The target is ribosome hibernation promoting factor from Opitutaceae.

Target sequence: MTPEIAPEVLDQKLIISGIHLDLTDGMKQHVREKVSKLLRHEPHIVRVRVTIEYHQTKSNHGQFTAKGQIEIQGPDVVSGESADDAYAAIDKLVSELDRGLRKRSTNRMSKRDKPRSIDLDAELPKVD

Starting nanobody binder, numbered sequentially rather than by an antibody scheme: QVQLVESGGGLVQAGGSLRLSCAASGFTVSTAQSHWYRQAPGKEREWVAAITGRSGSTHYADSVKGRFTISRDNAKNTVYLQMNSLKPEDTAVYYCNVLLNVGGGRLKQYWGQGTQVTVSS

Modelled complex:
């Protein structure tokens, strides 16, 4: 059983923001639970920034985008995922961030200084 | 006008079950993210469960996972919380909450009045 991350550490490392919505406690808790698992598996993470954006469309699909940026030694790990609900977008995001972290670790012997490009290409604004 | 009315609360013995209802009007539950929250005396409000809009996927706080089930009946425009294996620590006022865009391109939260659940040992 991997030890739980102390809430104080999670609060220091995780920044959650919303665009065109007030984040609900349920969304924040869902992000915290999913990111806490990332932090347990990769303690070298300095910070995780998650932004959840709501888009109203005429035809309705893909209304939420979850974008994530992991600050870690070396290049950042970045992903963005869309879904028709915020929880699904968060799940997809964290899964892709985890894949990015694992791929970076697997390739460390031969590709330490060559970051993997994320398909969405969008970088989140960094907030100090 | 958006309204949420919770019902089904009451007094129940530990190990028992209750089903809470949240009757919605002014919007369609099938397209909204709906939530249950609870607040025990002297404690902060705690998220319990969510059911997502069109996909209908469900999510739970760890403290209730496996014991509580959120669901909805689109024909009755109602969200439910089935609570099984109740414990004294489940004693709280339970609130229904939805996230809606009622215009202006921004999602806002709407709350019901709450229903009291008391679990005796």

All structures and effects on binding here are computational predictions, not measurements.

## Candidate 1

Q: What is the predicted effect on binding of the binder substitutions T52->I and L107->H?

A: Positive. I52 still rests against target D85 and Y87 but cannot make threonine's hydrogen bond to D85. H107 keeps leucine's contact with target Y54, giving up L21, F64 and a backbone hydrogen bond to H20. These losses do not explain the gain, and neither substitution can be credited alone. Both carry forward into the reference, the best design so far.

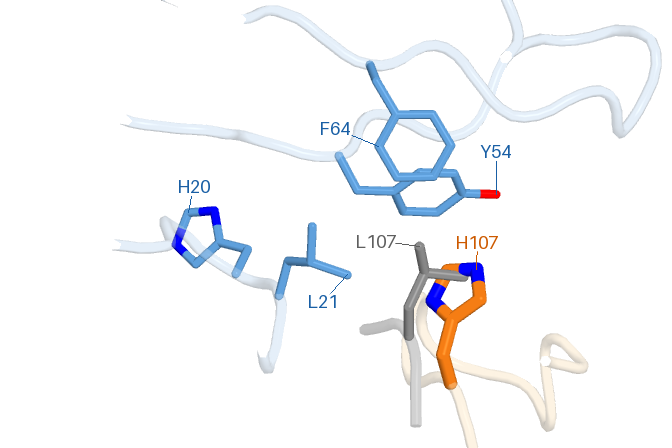
Binder L107->H, with the old side chain gray, the new one orange, and target H20, L21, Y54 and F64 blue. Only one of the repeated predictions is pictured each time, with dashes for its possible hydrogen bonds; the text counts only contacts that most of the models share.

## Candidate 2

Q: Does Q33->E give stronger binding than the reference?

A: No, predicted binding weakens sharply. Q33 only grazes target F64, yet with glutamate the binder cannot be placed reliably. So faint a contact does not explain the drop.

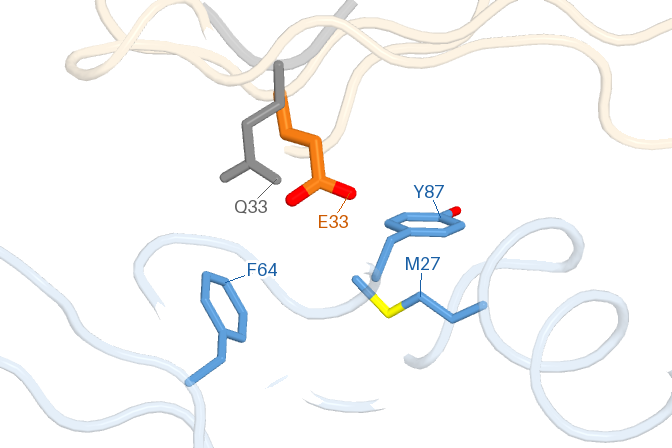
Binder Q33->E with target M27, F64 and Y87.

## Candidate 3

Q: Do H35->W, I52->Y and Q109->T improve recognition of the target?

A: No, modelled recognition worsens greatly. In the reference, H35 and I52 lie against target Y87, I52 also meets D85, and Q109 touches target T24. The candidate has no dependable pose. Two larger rings may crowd Y87, though the shortening at 109 could also matter.

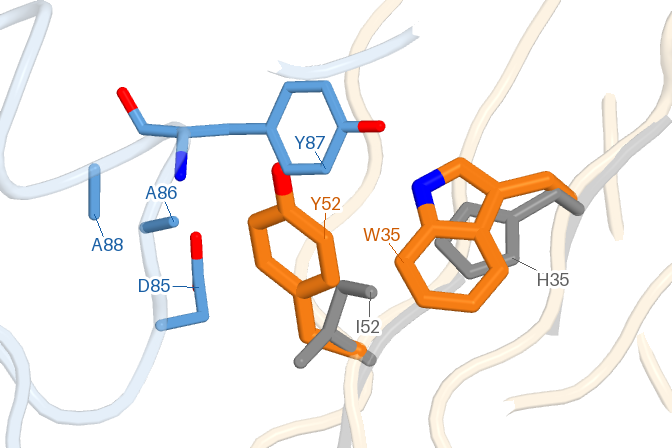
Binder I52->Y and H35->W, overlaid on the reference pose, with target D85, A86, Y87 and A88.

## Candidate 4

Q: What are I52->L, S55->Y and N101->A likely to do to binding?

A: They are predicted to diminish it severely, leaving the pose uncertain. Alanine cannot make N101's hydrogen bonds to target Y54 and Q56, leucine changes the shape beside target D85 and Y87, and tyrosine adds bulk where S55 has no lasting contact. Any of these could contribute.

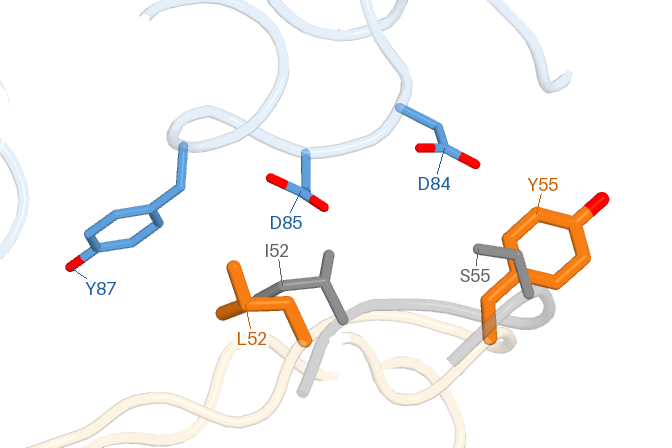
Binder I52->L and S55->Y with target D84, D85 and Y87.

## Candidate 5

Q: Is binding lower or higher after H59->F?

A: Far lower, by prediction. H59 hydrogen-bonds to target D85 and nestles against D85, Y87 and A88. Phenylalanine offers a ring without the polar nitrogens, and no trustworthy pose emerges, suggesting that this acidic spot needs a hydrogen-bond partner.

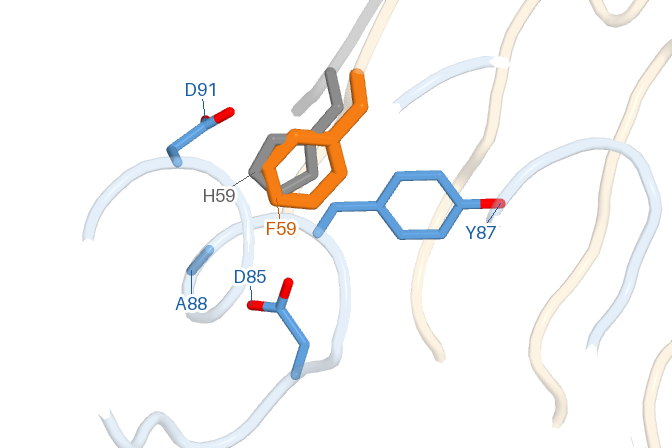
Binder H59->F with target D85, Y87, A88 and D91.

## Candidate 6

Q: What is the computed effect of V102->I on binding?

A: Positive. Neither residue touches the target consistently, so contacts offer no explanation. The larger side chain might influence the shape of its loop, CDR3. I102 joins the reference.

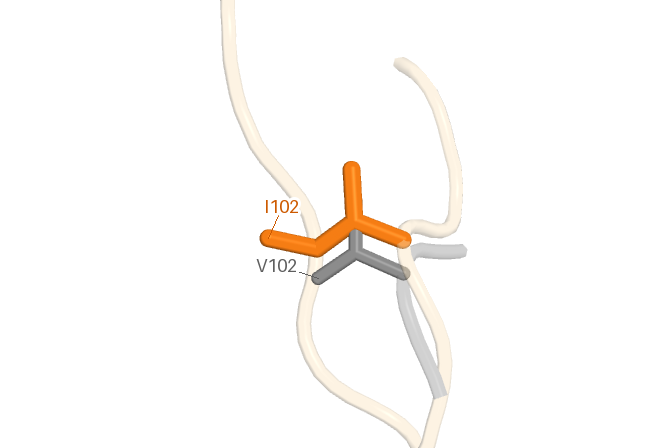
Binder V102->I, with no target residue near enough to draw.

## Candidate 7

Q: Do T31->V, S55->G and N101->R bring about stronger binding?

A: No, predicted binding is much weaker. Binder positions 31 and 55 still make no lasting contact. R101 keeps a hydrogen bond to target Y54 and adds one to Q56, while binder S57 gains one to target D85. These gains leave the decline unexplained.

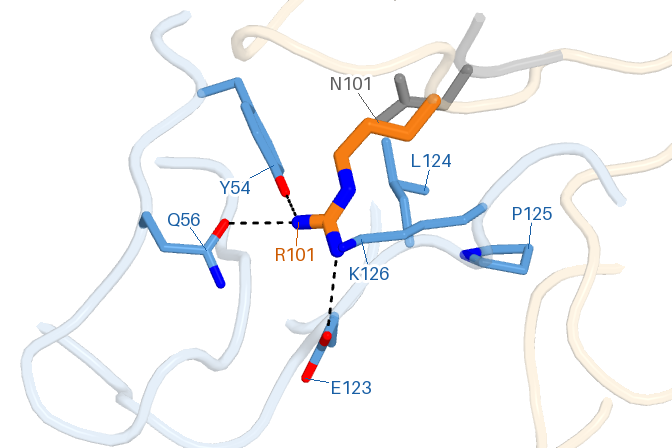
Binder N101->R with target Y54, Q56 and E123 through K126.

## Candidate 8

Q: Do Q33->E, N101->R and Q109->E confer better recognition?

A: Yes, modelled recognition improves, and all three enter the reference. Binder position 33 now brushes target Y87 instead of F64, 101 trades its hydrogen bond to target Y54 for a faint touch, and 109 leaves target T24. Binder K65 also no longer sits near target K37, possibly easing repulsion. Since Q33->E fares badly alone in an earlier background, its effect appears to depend on context.

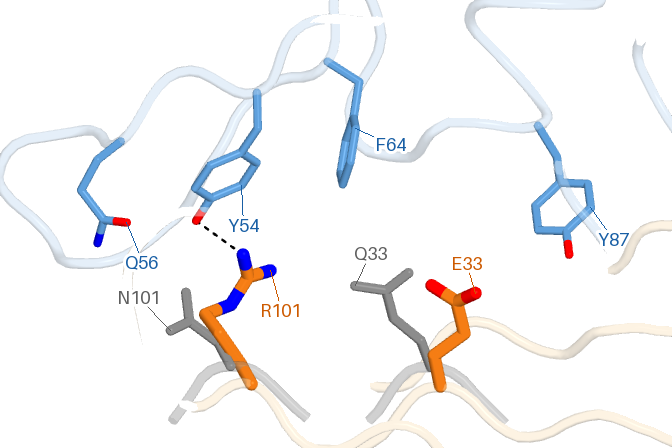
Binder N101->R and Q33->E with target Y54, Q56, F64 and Y87.

## Candidate 9

Q: What are E33->Y and H107->L likely to do to binding?

A: They are expected to diminish it greatly. Glancing contacts give way to fuller ones: Y33 meets target F64, and L107 again lies against target L21, Y54 and F64. The added packing does not account for the loss.

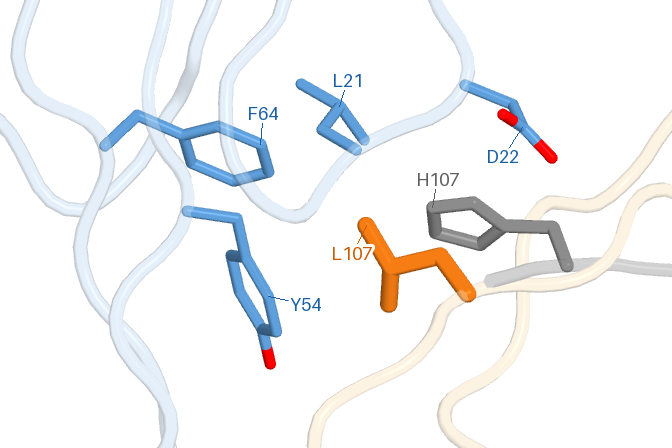
Binder H107->L with target L21, D22, Y54 and F64.

## Candidate 10

Q: Is binding lower or higher after E33->K and L99->Y?

A: Predicted binding is much lower. In the reference, E33 skims target Y87 and L99 rests on target T24, whereas the candidate cannot be placed with confidence. The charge reversal, the bulkier ring or both may be responsible.

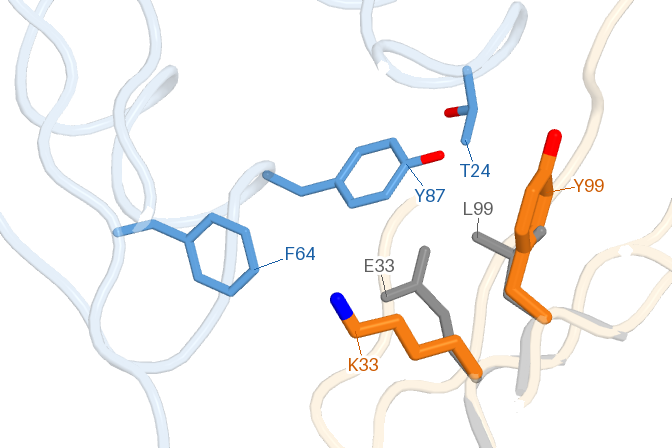
Binder L99->Y and E33->K, overlaid on the reference pose, with target T24, F64 and Y87.

## Candidate 11

Q: In brief, how do I52->T and G104->P affect predicted binding?

A: Very negatively. T52 retains contact with target D85, and P104 presses on target Q56, which glycine only grazes. New polar contacts appear, including a salt bridge from binder R45 to target D25, so the cause is unclear. Proline may restrict the loop, or position 52 may prefer a nonpolar side chain.

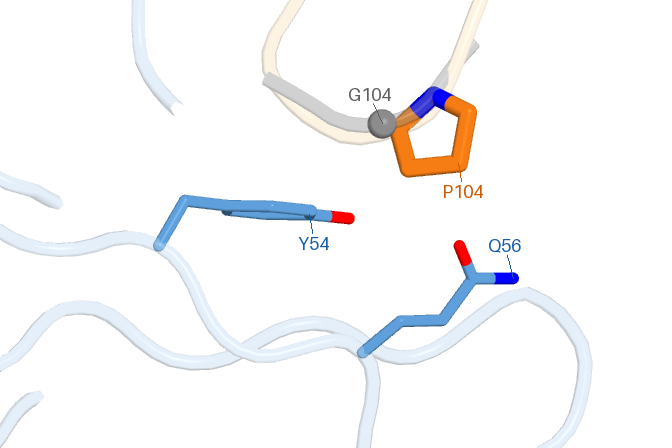
Binder G104->P with target Y54 and Q56.

## Candidate 12

Q: Does H107->Y give stronger binding than the reference?

A: No, computed binding roughly matches it. Where histidine just reaches target D22, tyrosine hydrogen-bonds to that residue's backbone and lies against D22 and T24. The extra contacts bring no evident benefit, and H107 stays.

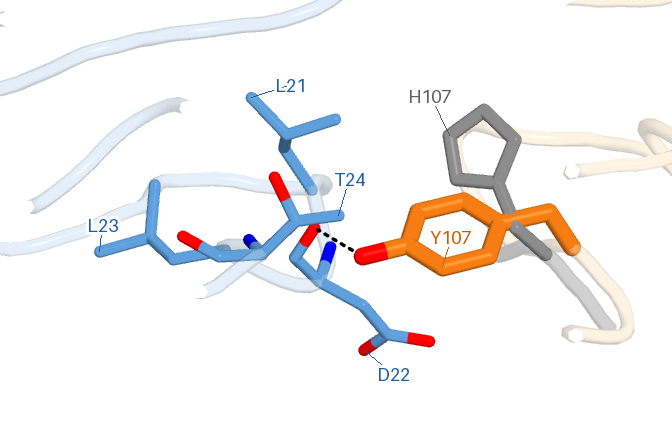
Binder H107->Y with target L21, D22, L23 and T24.

## Candidate 13

Q: Does L99->D improve recognition of the target?

A: No, predicted recognition is far worse. Aspartate loses most of leucine's contact with target T24, and binder H59 stops packing against target D85 and A88. A short, charged side chain probably fills this space poorly and unsettles the wider interface.

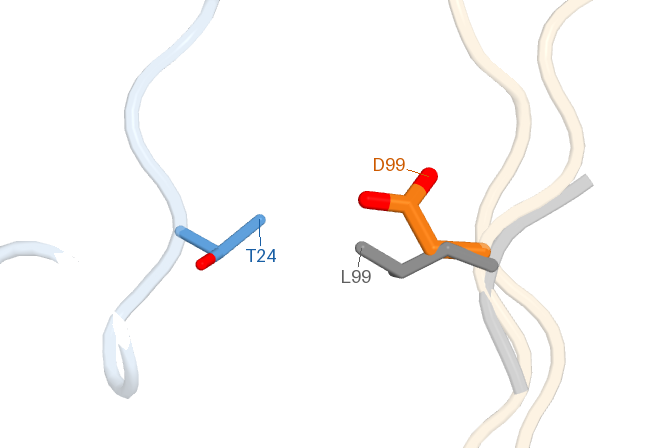
Binder L99->D with target T24.

## Candidate 14

Q: What are R54->K and G105->K likely to do to binding?

A: Next to nothing, by prediction, so neither is kept. Binder position 54 has no persistent contact either way. K105 loses glycine's backbone hydrogen bond to target D22, and binder L99 leaves target T24. However, binder R101 and G104 now bond to the D22 backbone, perhaps compensating.

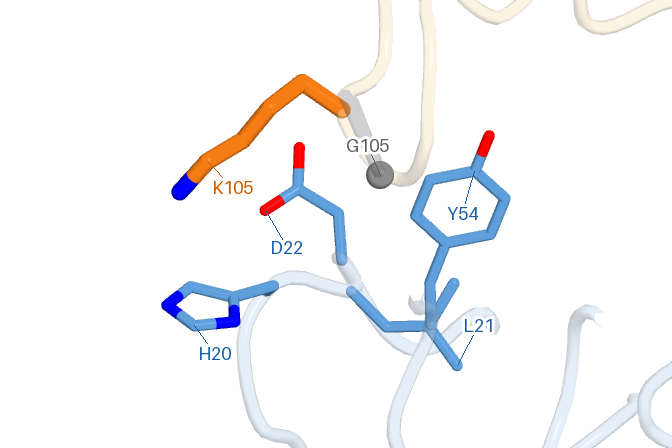
Binder G105->K with target H20, L21, D22 and Y54.

## Candidate 15

Q: Is binding lower or higher after E33->Y and L99->I?

A: Modelled binding is far lower. Y33 settles against target F64 instead of brushing Y87, and I99 preserves the contact with target T24, so the contacts give no clear reason. Candidate 9 shares Y33, which makes it a suspect, though it is never tested alone.

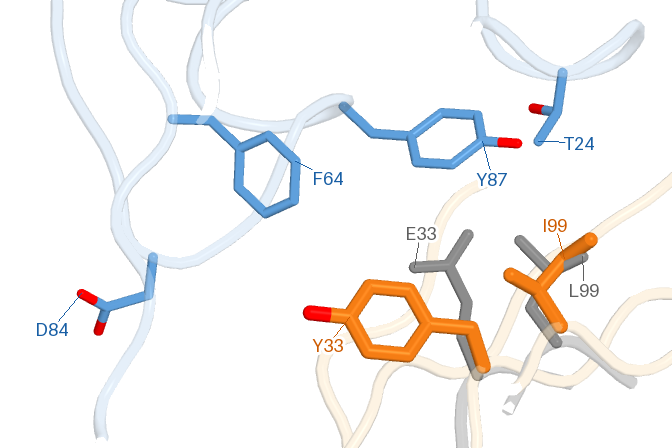
Binder E33->Y and L99->I with target T24, F64, D84 and Y87.

## What the predictions favor

The best design is candidate 8, carrying Q33->E, T52->I, N101->R, V102->I, L107->H and Q109->E. It is predicted to bind far better than the start, with a confidently modelled interface.

Final sequence: QVQLVESGGGLVQAGGSLRLSCAASGFTVSTAESHWYRQAPGKEREWVAAIIGRSGSTHYADSVKGRFTISRDNAKNTVYLQMNSLKPEDTAVYYCNVLLRIGGGRHKEYWGQGTQVTVSS

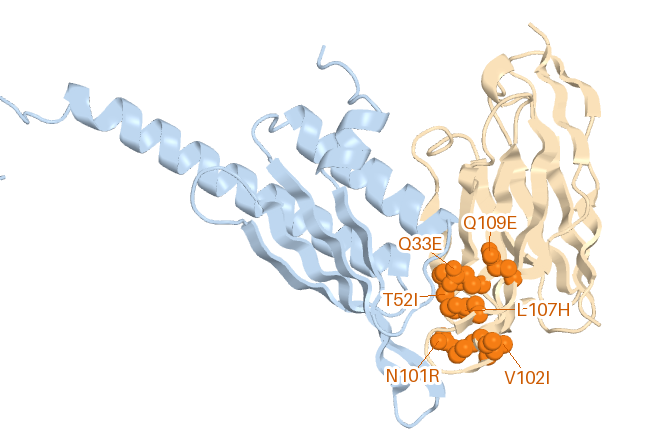
The final complex, with the target pale blue, the binder pale orange and the substituted side chains as orange spheres.

The predictions favor a snug, partly polar fit around target D85 and Y87. Binder H59 hydrogen-bonds to D85 and binder H35 to Y87, while the binder's nonpolar W47, A50 and I52 supply packing. The binder's framework aromatics Y37 and W47 cover target D25, G26 and Q29, and its acidic D62 pairs with target K37. In CDR3, the predictions favor leucine at 99 against target T24. The backbone of binder G105 bonds to target D22, a role its neighbors seem able to take over.

They disfavor phenylalanine at binder position 59 and aspartate at 99. With less certainty, because these come in combinations, they also disfavor larger aromatics at 33, 35, 52 and 99, and proline at 104. Extra contacts with target Y54, Q56 and F64 do not go with better predicted binding.